Nanobody substitutions against a Eubacteriales radical SAM protein

The target was a radical SAM protein from Eubacteriales, possibly a single domain of it. Its binding site spanned strands, helices and loops, mixing hydrophobic patches with polar groups. All structures and binding outcomes here were in silico predictions from a model of the interface, not measurements.

Target sequence: MRYKGILHNVLNDAPFIGAIIIAYNCHMSCKDCINEHLKKDVYTISNSTSEIIEQVKLNSLNEGIILSGLEWTEQPDDLVELVQAALADNLKVMVYTHHTESDFFKIVPELRHRSIYVKFGLYELSLKHDQYFSHAVKLATTNQYIKYYGVEMINVDD

Starting nanobody (VHH): QVQLQESGGGLVQAGGSLRLSCAASGSISTYYIDGWYRQAPGKQRELLASILSDTYIYYADSVKDRFTISRDNAKNTVYLQINSLKPEDTAVYYCNSIQFLGGNYYESYWGQGTQVTVSS

Predicted starting complex, target first:
């Protein structure tokens, strides 16, 4: 899959210590698309899902992956594959998106019942708050929130 | 807010070298993409090099053999070493920093530029 890079041992961007994996493109959250070094054509890295997961695991402080940077829903097959591979290796997962919960799961319905954290909502300057937290993670604007989706959310017998 | 200040420009003879600095101050994000650009008189601004935090580096083909980008994280300063300078390298050099806010939102900050003049 294509991506911009990996930043290991991040302390404050998820409810766990993790590796940020940065999406290669963003269409909706780009405030000013004139920045040449954000374009998907300038630089990207291409590695397999297993190579990415091995890099994360070689860094022993990483407890999971944090899918952030630009917008991972612009590469939905890669997003699903990476989340499933991380969970299969007992890594925690958090996904950042500017989408709503409804729109996110329309794009990636395979992830609806997986044990992941997802941050929803656009950055809204008028709702900026310096001390706003969700799941112990500091968020920039009060319209954003984190939700945890666990196996216990699947109710097959009750 | 982030503020950027470039330094290290000036007048240099062809074949010479300069080290440009871009010092960032203010609320620095968990991760950022920094870049060096230049704009010569009558030309469009061009990307020269970029660095993702301190790890992943890109160079434009026109400069990859002569220019080196680096970052000092303790000083929040990005450097561009420009070697084997040619008169064609005469331009205003700008630094940029993309600061990611709330994961997948970013703000773009520009320095005011530093003049590099290469005499023949």
């Amino acid at each position: 899959m294509r991506y911009k890079g990996i930043l290991h041992n991040v302390l404050n961007d998820a409810p766990f210590i993790g590796a940020i994996i940065i999406a290669y493109n963003c269409h909706m959250s780009c405030k000013d698309c004139i920045n040449e070094h954000l374009k998907k054509d300038v630089y990207t890295i291409s590695n397999s899902t297993s190579e990415i997961i091995e890099q994360v695991k070689l860094n022993s402080l990483n407890e999971g992956i944090i899918l952030s940077g630009l917008e991972w829903t612009e590469q939905p097959d890669d997003l699903v594959e990476l989340v499933q591979a991380a969970l299969a290796d007992n890594l925690k997962v958090m996904v950042y998106t500017h989408h709503t919960e409804s729109d996110f799961f329309k794009i990636v319905p395979e992830l609806r019942h997986r044990s992941i954290y997802v941050k929803f909502g656009l950055y809204e300057l008028s709702l900026k708050h310096d001390q706003y937290f969700s799941h112990a993670v500091k968020l920039a604007t009060t319209n954003q929130y984190i939700k945890y989706y666990g196996v216990e959310m699947i109710n097959v017998d009750d | 807010q982030v503020q950027l200040q470039e330094s290290g420009g000036g007048l240099v003879q062809a074949g010479g070298s300069l080290r440009l600095s871009c010092a960032a101050s203010g609320s620095i994000s968990t991760y950022y993409i920094d870049g060096w650009y230049r704009q010569a008189p009558g030309k469009q601004r061009e990307l020269l090099a970029s660095i993702l935090s301190d790890t992943y580096i890109y160079y434009a083909d026109s400069v990859k053999d002569r220019f080196t980008i680096s970052r000092d994280n303790a000083k929040n300063t990005v450097y561009l070493q420009i070697n084997s300078l040619k008169p064609e390298d005469t331009a205003v050099y700008y630094c940029n920093s993309i600061q990611f806010l709330g994961g997948n939102y970013y703000e773009s900050y520009w320095g005011q530029g530093t003049q590099v003049t290469v005499s023949s």

Numbering ran sequentially along each chain, without an antibody scheme. Each design was built on and compared with the reference, the best design up to that point.

Design 1 combined T30S and I33E in CDR1. Thr30 had touched target Val10 and hydrogen-bonded to Asp13, while Ile33 lay against target His37 and bonded to it through the backbone. The pair came out behind in the prediction and was dropped. No reliable pose emerged, and neither substitution could be singled out.

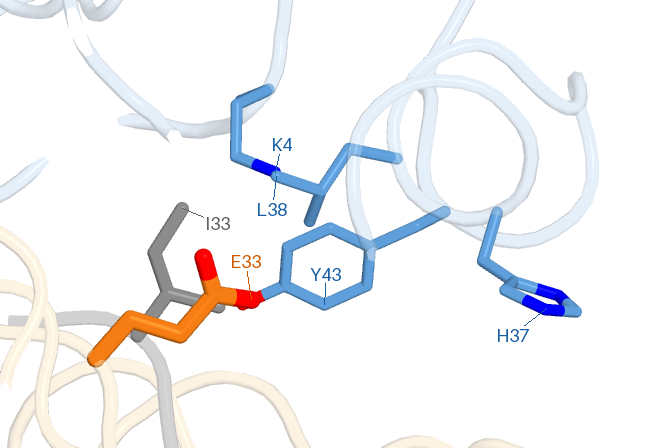
I33E near target His37, Leu38 and Tyr43, with the old side chain gray, the new one orange and target residues blue. Here and below, any dashes link polar atoms that lie close in one sampled model; the text goes by what most predictions agree on, which may be fewer bonds.

Design 2 made T55S in CDR2, where Thr55 had no consistent target contact. It was predicted to be neutral, and the reference stood. Serine made no lasting contact either, so the missing methyl probably mattered little. A backbone hydrogen bond appeared between binder Gly103 and target Gly69, without evident benefit.

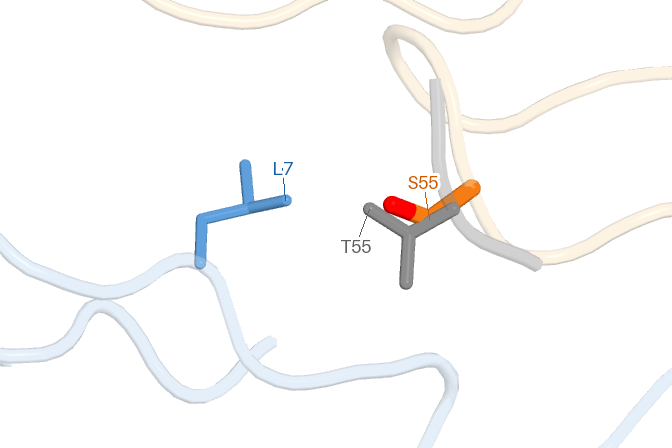
T55S with target Leu7.

Design 3 paired T30V with Y31N. Beside Thr30 and its bond to target Asp13, Tyr31 had rested on target Leu7, Ile20 and Ile22 and bonded to the Gly69 backbone. The result was computed to be strongly unfavorable and gave no dependable pose. Valine lacks threonine's hydroxyl, and asparagine covers a hydrophobic patch poorly, so either could have contributed.

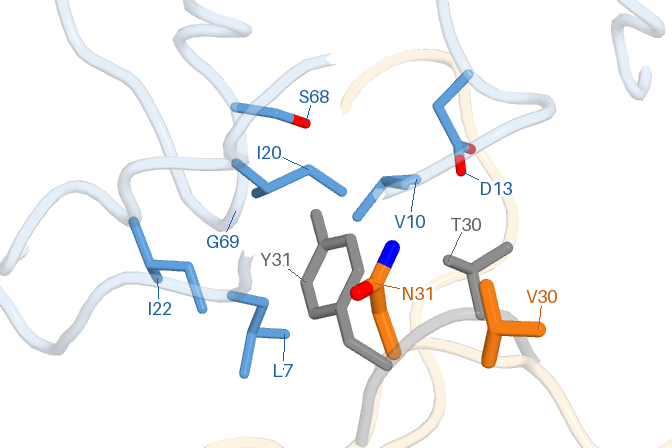
T30V and Y31N overlaid on the reference pose, near target Leu7, Asp13, Ile20 and Ile22.

Design 4 introduced S53P in CDR2 and Y105F in CDR3. Ser53 had only grazed target Leu7, and Tyr105 had leaned on target Tyr123. This design came out far behind in the prediction and could not be placed with confidence. Proline may have distorted CDR2, or the tyrosine hydroxyl may have mattered.

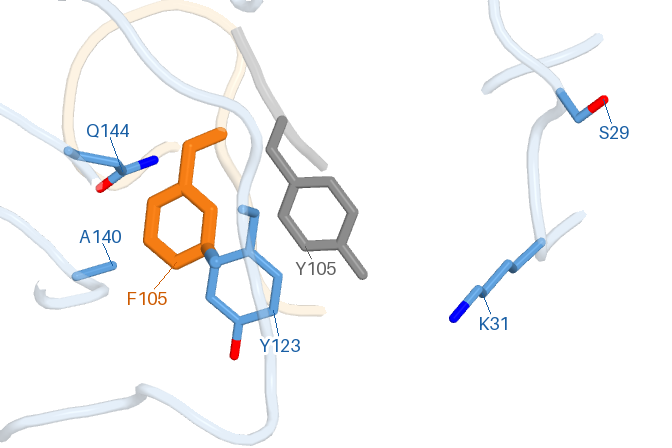
Y105F with target Tyr123, Ala140 and Gln144.

Design 5 carried Y56Q in CDR2. Tyr56 had contacted target Gly5 and Ile45 and hydrogen-bonded to the Ile6 backbone. The substitution was expected to reduce affinity. Glutamine kept that bond and touched Gly5 and Ile6 but not Ile45, suggesting that the ring's hydrophobic reach was useful. Elsewhere, binder Leu52 and Tyr106 gained packing, while Ile33 lost its packing on target His37 and bonds to target Asp13 and Glu36 disappeared.

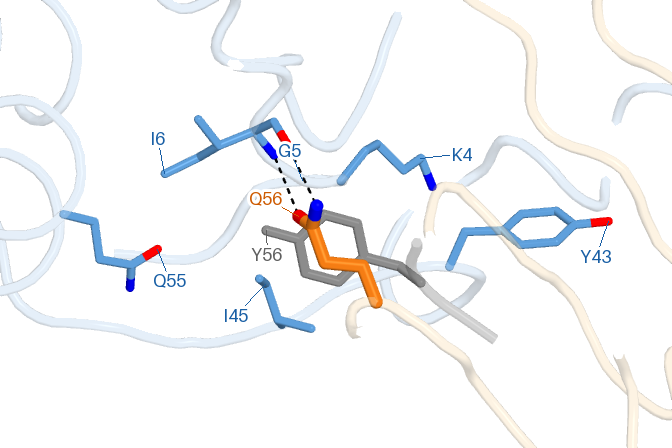
Y56Q with target Gly5, Ile6 and Ile45.

Design 6 made I33E alone, replacing the isoleucine against target His37. It was predicted to be strongly deleterious, with no trustworthy pose. Partly burying a carboxylate where a hydrocarbon had sat probably carried a desolvation cost. The setback exceeded that of design 1, but without reliable structures the apparent softening by T30S went unexplained.

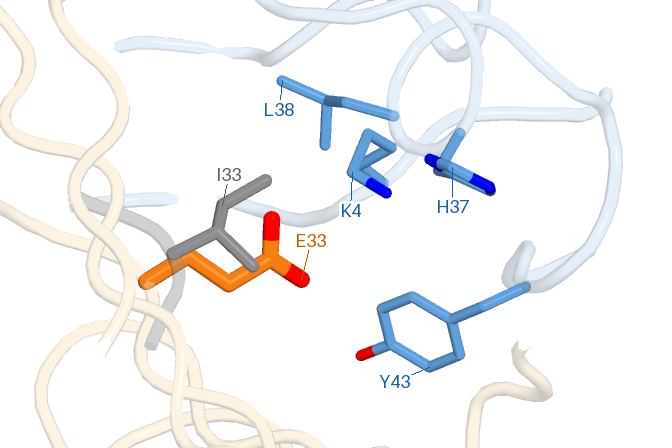
I33E with target Lys4, His37, Leu38 and Tyr43.

Design 7 placed N104H in CDR3. Asn104 had hydrogen-bonded to target Glu71 and Lys119 while nestling against Tyr96 and Thr97. Histidine was computed to be unfavorable. It retained the Glu71 bond and the packing, and also engaged target Leu70, but lost Lys119. The ring probably could not reproduce the amide's donor and acceptor geometry.

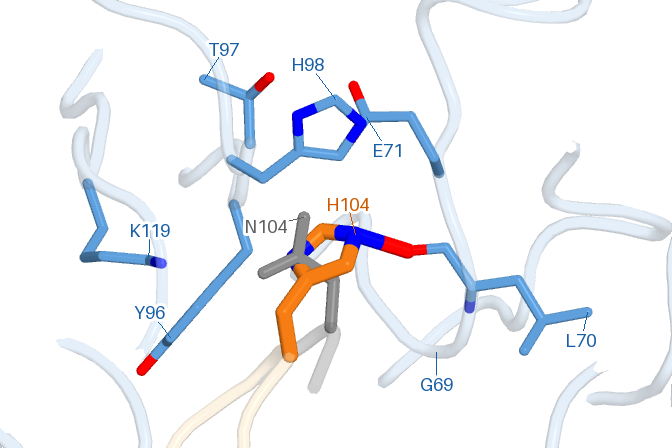
N104H with target Leu70, Glu71, Tyr96, Thr97 and Lys119.

Design 8, N104R, replaced the same link between target Glu71 and Lys119. A large reduction in affinity was expected, and the binding pose was uncertain. Arginine was perhaps too long for the space, and its charge may have been unwelcome near Lys119.

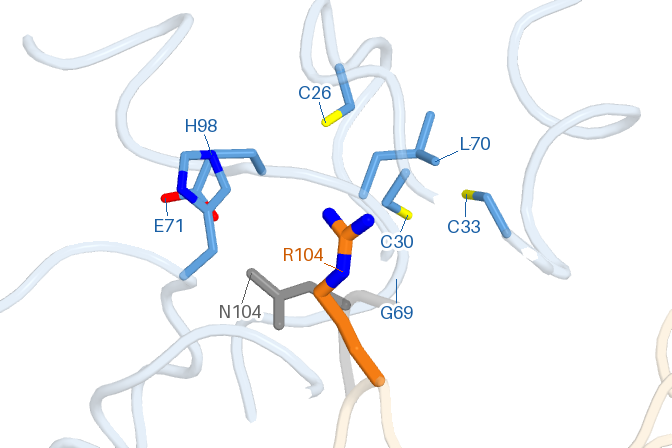
N104R with target Gly69, Leu70, Glu71 and His98.

Design 9 made Y105L at the CDR3 contact with target Tyr123. It fell far behind in the prediction, leaving no reliable contacts to inspect. Leucine may have been a poor stand-in for a flat aromatic ring, although design 4 left open whether a ring alone sufficed.

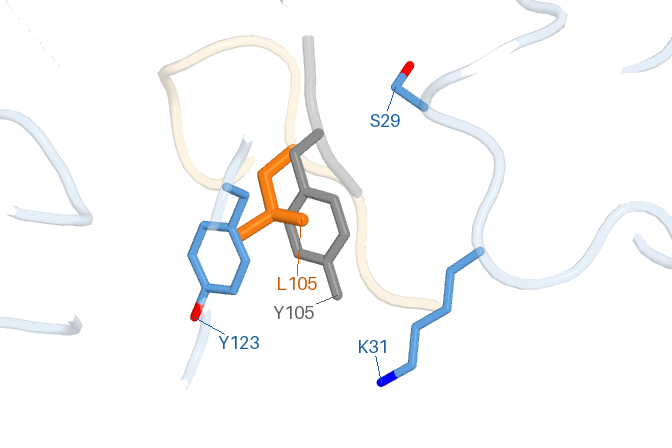
Y105L overlaid on the reference pose, near target Ser29, Lys31 and Tyr123.

Design 10 introduced F100V in CDR3, where Phe100 had covered target Gly69 and Leu70. This was computed to be highly unfavorable, and the starting nanobody remained the reference. No convincing pose was found, but valine was plausibly too short to reach the same surface.

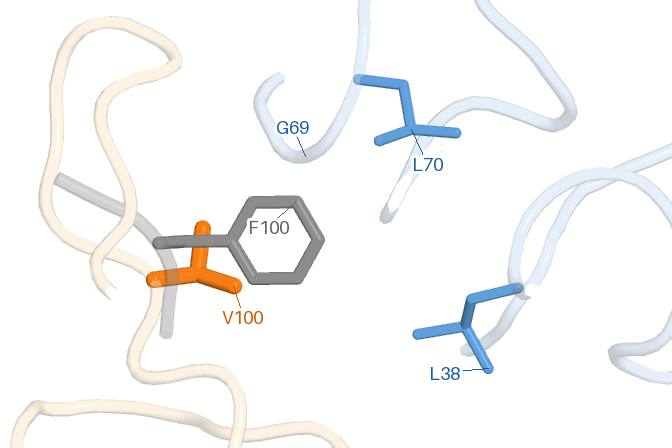
F100V with target Leu38, Gly69 and Leu70.

Design 11 combined I33L in CDR1 with G102S in CDR3. Ile33 had sat against target His37, and Gly102 had only brushed target Tyr96, Lys119, Ala140 and Gln144. The pair was expected to enhance affinity and became the reference. Leu33 preserved the His37 interactions and also reached target Leu38 and Tyr43. Ser102 hydrogen-bonded to Gln144 and the Ala140 backbone, and binder Tyr106 gained contact with target Leu70. Better hydrophobic fit, the new bonds or both could have been responsible, since neither substitution was tested alone.

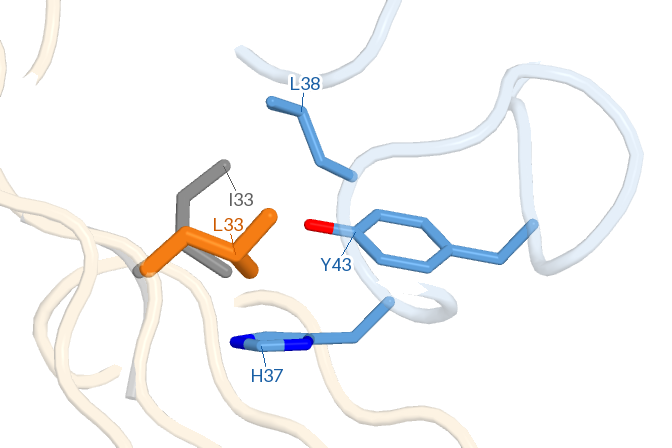
I33L with target His37, Leu38 and Tyr43.

Design 12 added L101I in CDR3, where Leu101 lay against target Tyr123. It came out ahead in the prediction and was carried forward with I33L and G102S. Isoleucine touched the same residue, so the contacts did not explain the gain. Branching closer to the backbone may have steadied the loop.

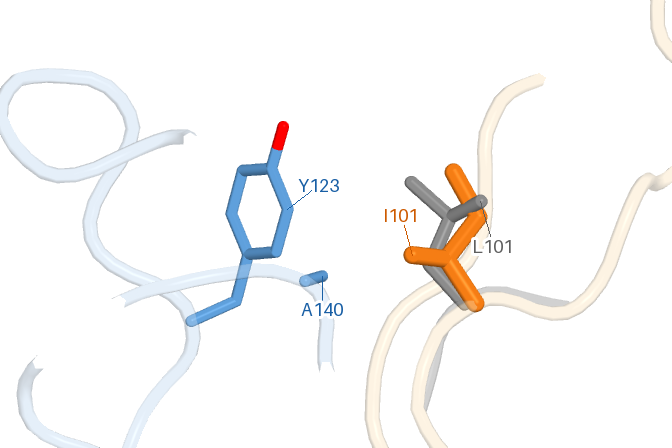
L101I with target Tyr123 and Ala140.

Design 13 joined D34T in CDR1 to S108F in CDR3. Asp34 had made marginal contact with target His37, and Ser108 had hydrogen-bonded to target Asn35. The combination was predicted to be severely deleterious and yielded no credible pose. Phenylalanine removed a hydroxyl and may have crowded Asn35, though losing Asp34 could also have disturbed the nanobody.

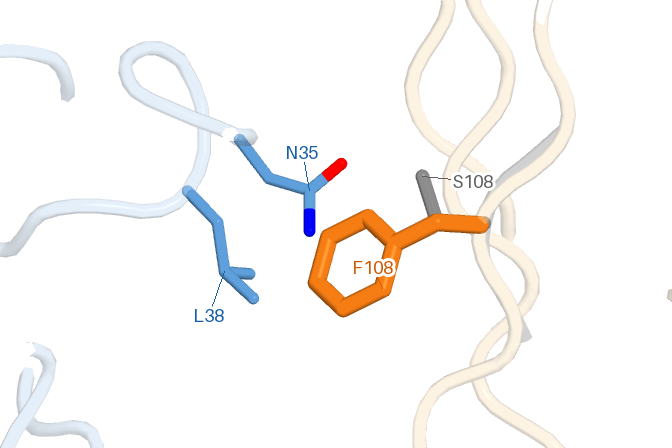
S108F overlaid on the reference pose, near target Asn35 and Leu38.

Design 14 made G35R in CDR1 and E107Y in CDR3. Gly35 had scarcely reached target His37, and Glu107 had skimmed target Tyr123. Together they were expected to reduce affinity sharply, and the complex could not be modelled reliably. Either larger side chain might have caused crowding, and the shift in charge may also have contributed.

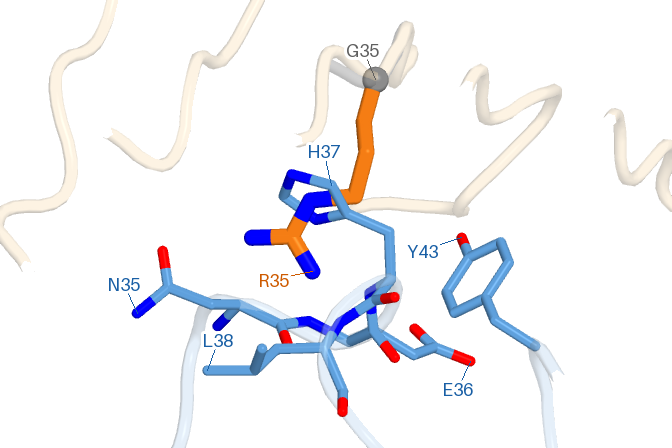
G35R overlaid on the reference pose, near target Asn35, Glu36 and His37.

Design 15 carried N104S. In the current reference, Asn104 bonded to target Glu71 and Lys119 and to the backbones of Leu70, Tyr96 and Thr97. Serine came out behind in the prediction and was not kept. It held Leu70 and Glu71 but lost the other partners, and the bond from binder Gly103 to target Gly69 vanished. Taken with histidine and arginine, this suggested that the pocket suited both the length and the bonding pattern of asparagine.

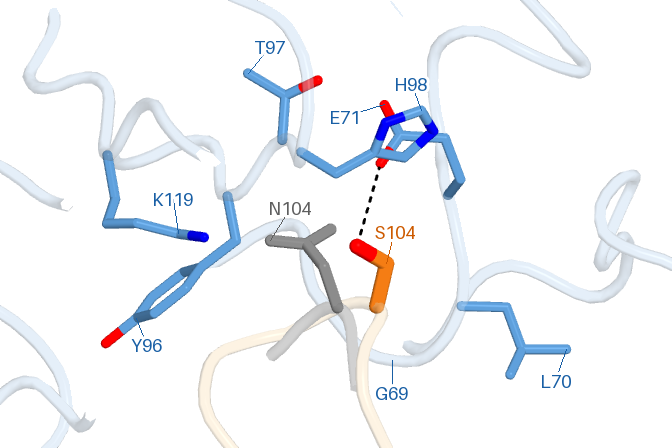
N104S with target Leu70, Glu71, Tyr96, Thr97 and Lys119.

The best overall was design 12, carrying I33L, L101I and G102S. It came out far ahead of the start in the prediction, with a moderately confident modelled interface.

Final sequence: QVQLQESGGGLVQAGGSLRLSCAASGSISTYYLDGWYRQAPGKQRELLASILSDTYIYYADSVKDRFTISRDNAKNTVYLQINSLKPEDTAVYYCNSIQFISGNYYESYWGQGTQVTVSS

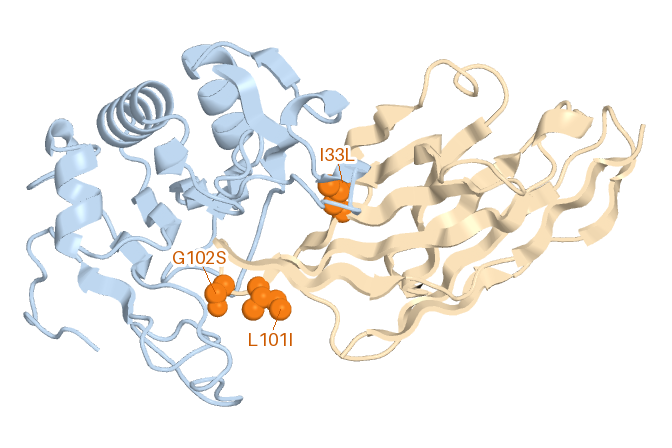
The whole final complex, with the target pale blue, the binder pale orange and the side chains that differ from the start as orange spheres.

The predictions favored a binder that surrounded target His37, using an aliphatic residue at 33 (leucine in the best design) alongside framework Tyr37 and Leu47 and loop residues Ser50, Asn96 and Ile98. They favored aromatic side chains at binder 56 against target Ile45, at 100 against Gly69 and Leu70, and at 105 against Tyr123. Binder Tyr31 over the hydrophobic strands, and the hydrogen-bonding Thr30 and Ser108, also appeared useful, though each was changed only as part of a pair.

In CDR3, the preferred arrangement was isoleucine at 101, a small polar serine at 102 toward target Ala140 and Gln144 (tested only with Leu33), and asparagine at 104 bridging target Glu71 and Lys119. The predictions argued against a negative charge at 33, smaller replacements for the contacting aromatics, and longer or shorter residues at 104. Less directly, they also argued against proline at 53 and added bulk at 35, 107 or 108.